# Side-chain edits to a minibinder against a DUF523 domain-containing protein

Target, a DUF523 domain-containing protein: MGGKAVFVAHCILNQNSKALGFASRPGLVEWLIDFLKQGGCVVEQLPCPEMLYLGVNRWWHTRDQYDTPGFRRHCRRLAKMVADLMEYYRRRGLAVVLIGIDGSPSCGVNLTGRNPYWGGEPRASAEQYQVVEGMGVWMEELLKEVERRGIKRFKVIGLAMDLPGFDLKRSLKMLESELEG

Starting binder, 63 residues: MRELKLDLLAAIYENDKEDFKHYMKKFMKESGMSKKEAIEYLADSFGSRQKSIKKFIKKELLQ

The site of interest on the target is mostly helical. It comprises E30, W31, D34, F35 and Q38 from one stretch, L168, K169, L172, K173 and E176 from another, and M1 in a loop. Every structure and outcome here is computed, and none is measured.

Each candidate is made from the best design so far and compared with it. Edited positions always belong to the binder. The starting design has no reliably modelled placement on the target, so its residues have no assignable contacts.

## R to E at position 2

The first candidate reverses a charge near the start of helix 1, where R2 has no known partner. It ranks worse than the starting design and is dropped. The binder's placement remains uncertain, so no contact explains the result.

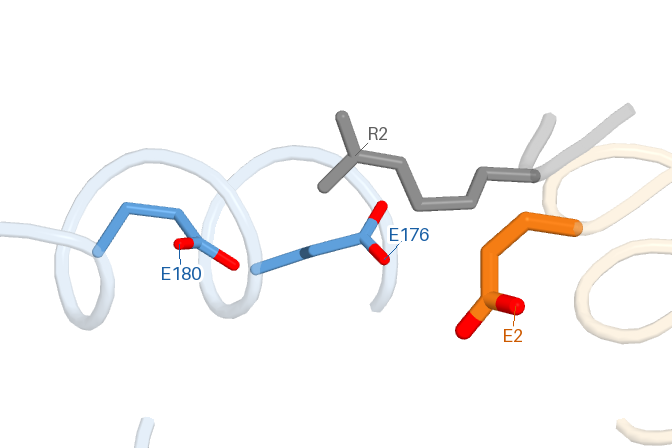
R to E at position 2 near target E176 and E180, with the old side chain in gray, the new one in orange and target residues in blue. Here and below, any dashes link polar atoms that lie close in one sampled model; the description keeps to bonds found in a majority of the models.

## D to P at position 7

Proline replaces D7, a helix 1 residue with no established contact. The result is a predicted loss, and the complex is still poorly defined. Proline lacks the backbone NH that helical hydrogen bonding needs, so it may disturb helix 1.

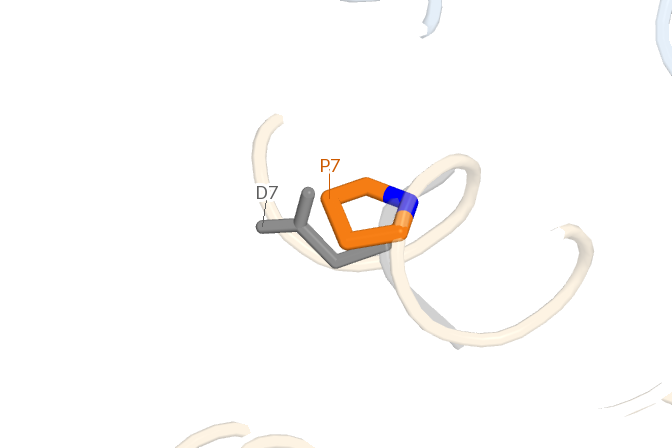
D to P at position 7, with the old binder laid onto the new pose and no target residue close enough to draw.

## Y to M at position 13 and R to Y at position 49

This candidate puts a flexible nonpolar chain in helix 1 and an aromatic ring in helix 4. Neither Y13 nor R49 has an identifiable partner. The pair underperforms in silico and yields no dependable pose. The two effects cannot be separated here.

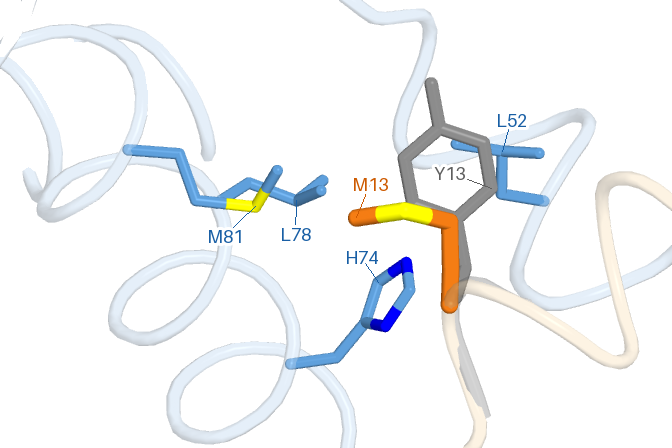
Y to M at position 13 near target L52, H74, L78 and M81, with the old binder laid onto the new pose.

## L to I at position 6

L6 in helix 1, whose contacts are undetermined, becomes its isomer. The candidate ranks lower, again without a settled placement. Isoleucine branches closer to the backbone and is somewhat less suited to helices, which may count against it.

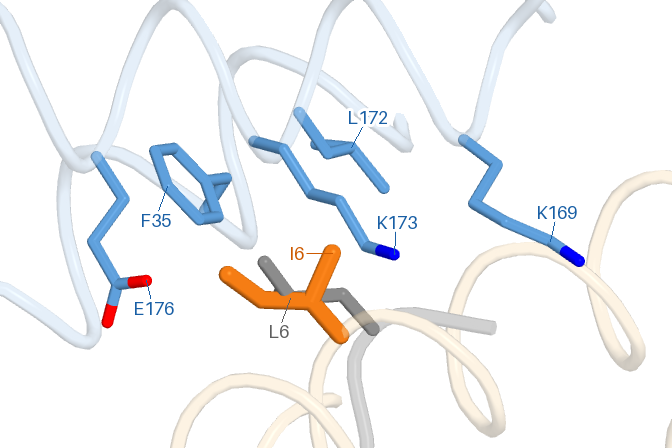
L to I at position 6 near target F35, K169, L172, K173 and E176.

## R to Y at position 49

The helix 4 edit now appears alone, exchanging the positive charge of R49, with no known partner, for a neutral ring. It ranks worse. The pose is too uncertain to show why, but this edit is evidently unfavorable even with Y13 intact.

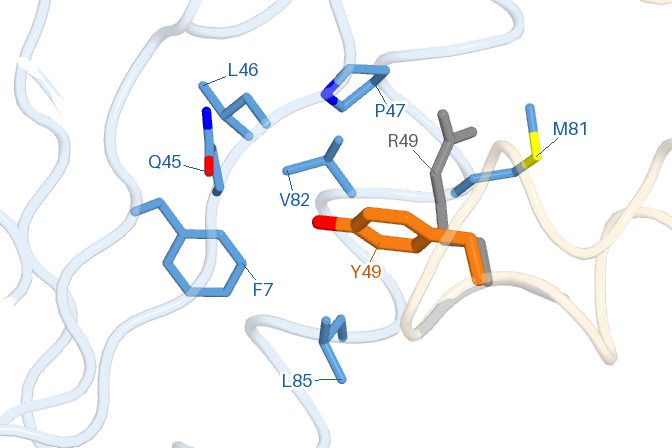
R to Y at position 49 near target F7, Q45, L46, P47, M81, V82 and L85, with the old binder laid onto the new pose.

## Y to I at position 13 and R to Y at position 49

Here Y49 is paired with a compact, branched side chain at position 13. Contacts for the original residues remain unknown. A predicted loss follows, with no trustworthy interface. Because Y49 ranks lower by itself, the result says little about isoleucine.

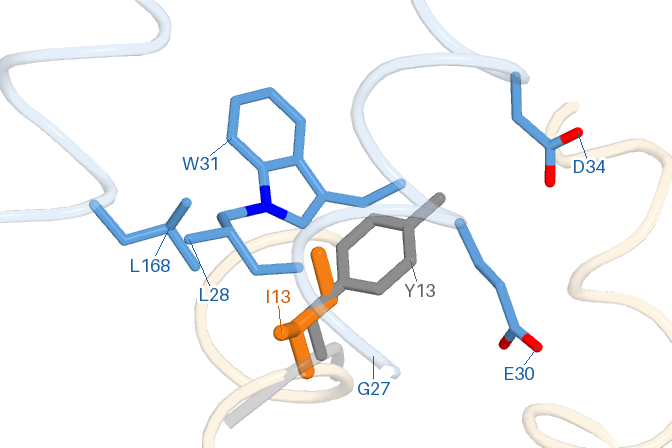
Y to I at position 13 near target G27, L28, E30, W31, D34 and L168.

## E to Y at position 3 and E to D at position 14

Two helix 1 glutamates without assigned partners change, one to an aromatic residue and one to a shorter acid. The candidate underperforms the starting design in silico. Its placement is unresolved, and neither edit can be singled out.

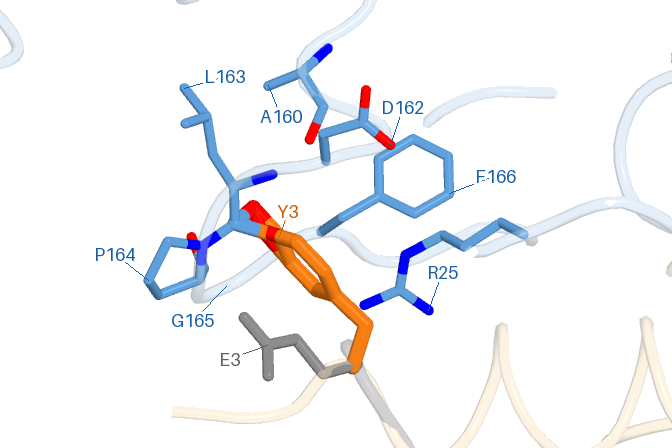
E to Y at position 3 near target R25, A160, D162, L163, P164, G165 and F166, with the old binder laid onto the new pose.

## E to Y at position 14

E14, with no defined contact, gives up its charge for a bulky ring. This candidate ranks lower. The model offers no reliable contacts to account for it.

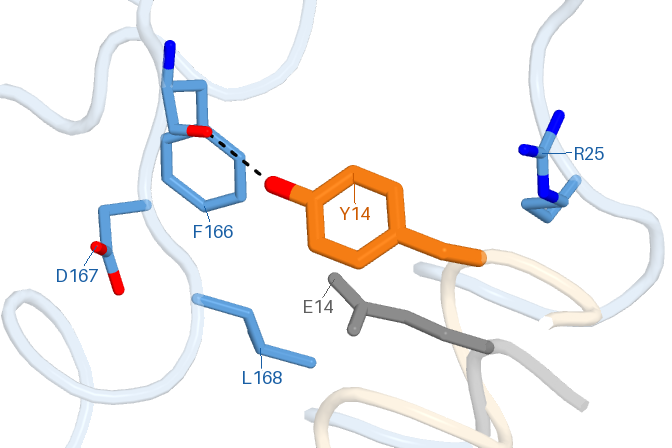
E to Y at position 14 near target R25, F166, D167 and L168.

## D to A at position 7, Y to L at position 13 and S to A at position 45

Nonpolar residues replace D7 and Y13 in helix 1 and S45 in helix 3, none of which has a known partner. The combination ranks worse and its pose stays uncertain. Alanine and leucine generally favor helices, but that is not enough here. The starting design remains the best design so far.

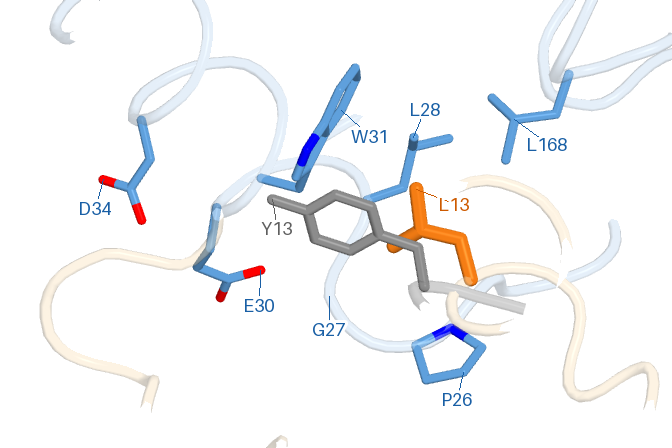
Y to L at position 13 near target P26, G27, L28, E30, W31, D34 and L168.

## K to E at position 5 and K to E at position 36

Two lysines without assignable contacts, in helices 1 and 3, become acidic. The candidate ranks better, and both edits are carried forward.

Contacts can now be read from the model. Binder E5 just grazes target Q38, while binder E36 makes no lasting contact. Glutamate can accept a hydrogen bond from a glutamine amide, but so faint a contact is a weak explanation. Making the lysine-rich binder less positive may also help it approach target K169 and K173. Neither edit is isolated.

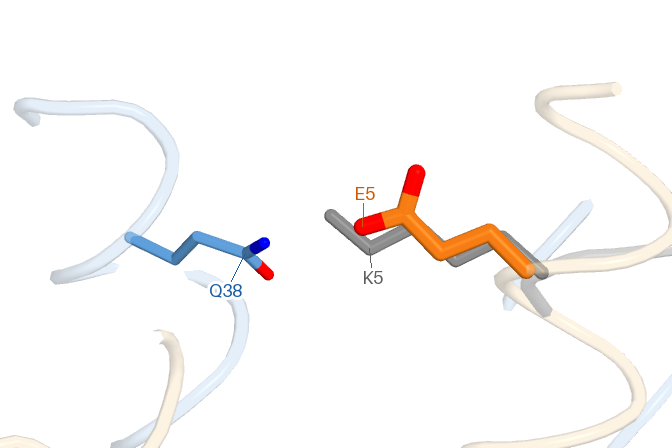
K to E at position 5 near target Q38.

## L to R at position 9

L9 lies one helical turn beyond binder E5 and has no persistent contact with the target. Arginine puts a long, charged side chain in its place. The predicted gain is large, and this becomes the best design so far.

Binder R9 forms a hydrogen bond with target Q38, and binder E5 now does too. Farther away, binder F46 and R49 begin to pack against target D34. Arginine has the reach and hydrogen-bond donors that leucine lacks, and an amide can engage both a donor and an acceptor. Securing Q38 in this way probably helps seat the whole binder.

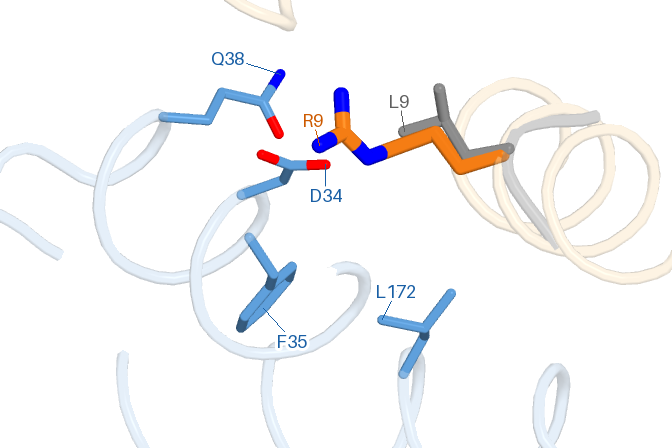
L to R at position 9 near target D34, F35, Q38 and L172.

## E to D at position 3, D to Q at position 19 and R to H at position 49

Binder E3 only brushes target K173. Binder D19, in helix 2, forms a salt bridge with target K169. Binder R49 forms salt bridges with target E30 and D34 and also packs against D34. With all three changed, the candidate ranks far worse and is discarded.

The complex no longer has a dependable pose. Glutamine is neutral, and histidine is shorter than arginine and mostly uncharged, so lost charge pairing is a likely cause. The share of each edit is unknown.

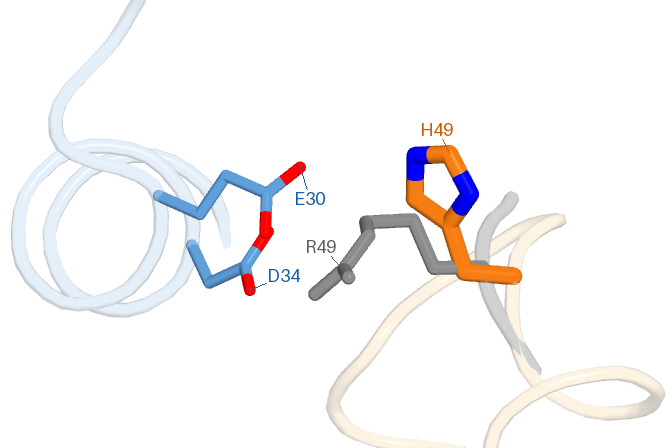
R to H at position 49 near target E30 and D34, with the variant laid onto the earlier design's pose.

## E to D at position 5 and F to L at position 46

Binder E5 hydrogen-bonds to target Q38, and binder F46 in helix 3 rests against target D34. Both edits keep the general chemistry while shrinking the side chain. The outcome is a large predicted loss, so neither is kept.

The placement becomes uncertain again. Aspartate may fall short of Q38, and leucine may not replace the broad face of the ring. Either edit, or both, could be responsible.

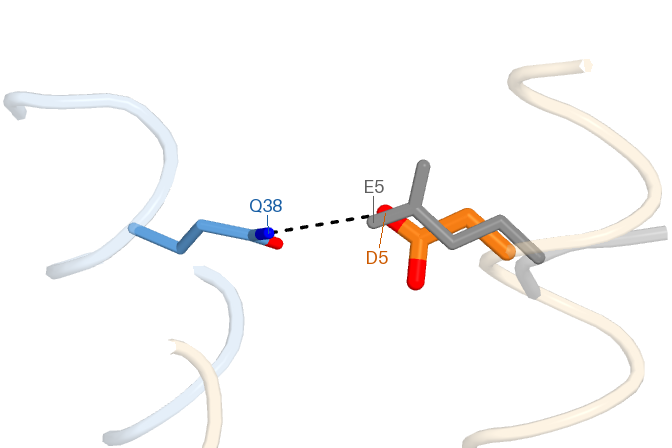
E to D at position 5 near target Q38.

## K to Q at position 35, Y to D at position 41 and S to E at position 52

K35 and Y41 in helix 3 and S52 in helix 4 have no sustained contact with the target. The candidate outperforms the best design so far in silico, and all three edits are retained.

The new residues also stay clear of the target, so contacts do not explain the gain. Each edit shifts the binder's net charge in the negative direction, which may matter, as may effects on its own fold.

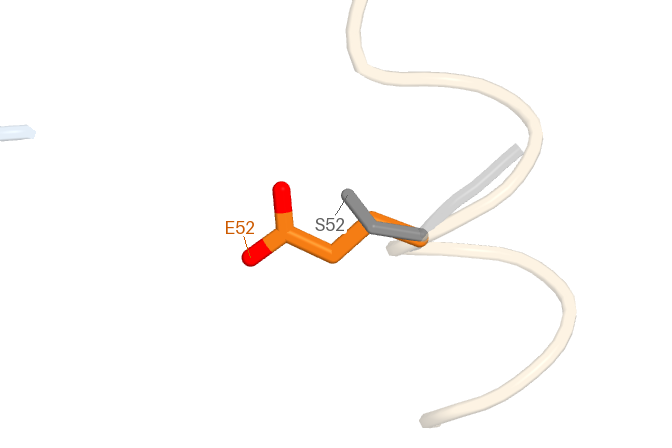
S to E at position 52, with no target residue close enough to draw.

## F to K at position 56 and K to E at position 58

F56 and K58 sit in helix 4, and neither engages the target steadily. The candidate ranks about level with the best design so far, and the edits are not adopted. The replacements likewise make no stable contact, consistent with a tolerant region outside the interface.

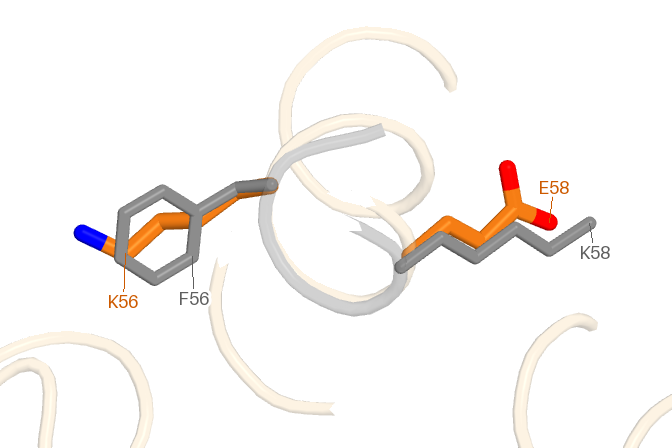
F to K at position 56 and K to E at position 58, with no target residue close enough to draw.

## The resulting design

Best design overall: MRELELDLRAAIYENDKEDFKHYMKKFMKESGMSQEEAIEDLADSFGSRQKEIKKFIKKELLQ

It carries E5, R9, Q35, E36, D41 and E52, ranks far better than the start, and has a confidently predicted interface.

Helix 1 supplies most of the contacts, largely through unedited residues. Binder L6 packs against target F35, L172, K173 and E176, and binder A10 against target L168 and K169. Binder Y13 lies against target E30, W31, D34 and L168 and hydrogen-bonds to D34, while binder E14 also rests on L168. Binder R2 packs and forms a salt bridge with target E176, and hydrogen-bonds to Q38. Binder D7 packs against target K169 and forms a salt bridge with K173.

These contacts suggest why earlier edits at positions 2, 6, 7, 13 and 14 may be unfavorable, although those candidates have no reliable poses of their own.

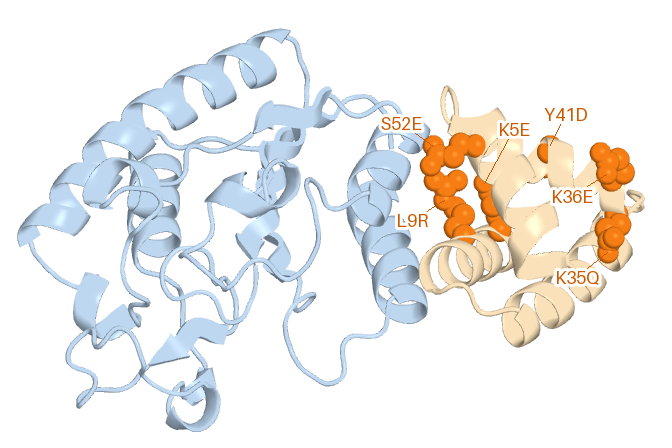
The whole final complex, with the target in pale blue, the binder in pale orange and side chains that differ from the start as orange spheres.

## What the predictions favor against this target

The predictions favor a helix with a nonpolar center and polar edges. On the binder, that means leucine at position 6, a small residue at 10 and tyrosine at 13, which offers both a ring and a hydroxyl. Target Q38 is best served by long hydrogen-bonding side chains, namely binder R2, E5 and R9, with R9 the clearest single gain.

Complementary charges complete the modelled interface. Binder R2 faces target E176, binder D7 and D19 face target K173 and K169, and binder R49 faces target E30 and D34, supported by the ring of binder F46.

As single edits to the starting design, the predictions disfavor glutamate at binder position 2, proline at 7, isoleucine at 6, and tyrosine at 14 or 49. Combined edits also argue against removing the charges at 19 and 49 or shortening the side chains at 5 and 46. Away from the interface, a more acidic surface accompanies some predicted gains, but not in every case.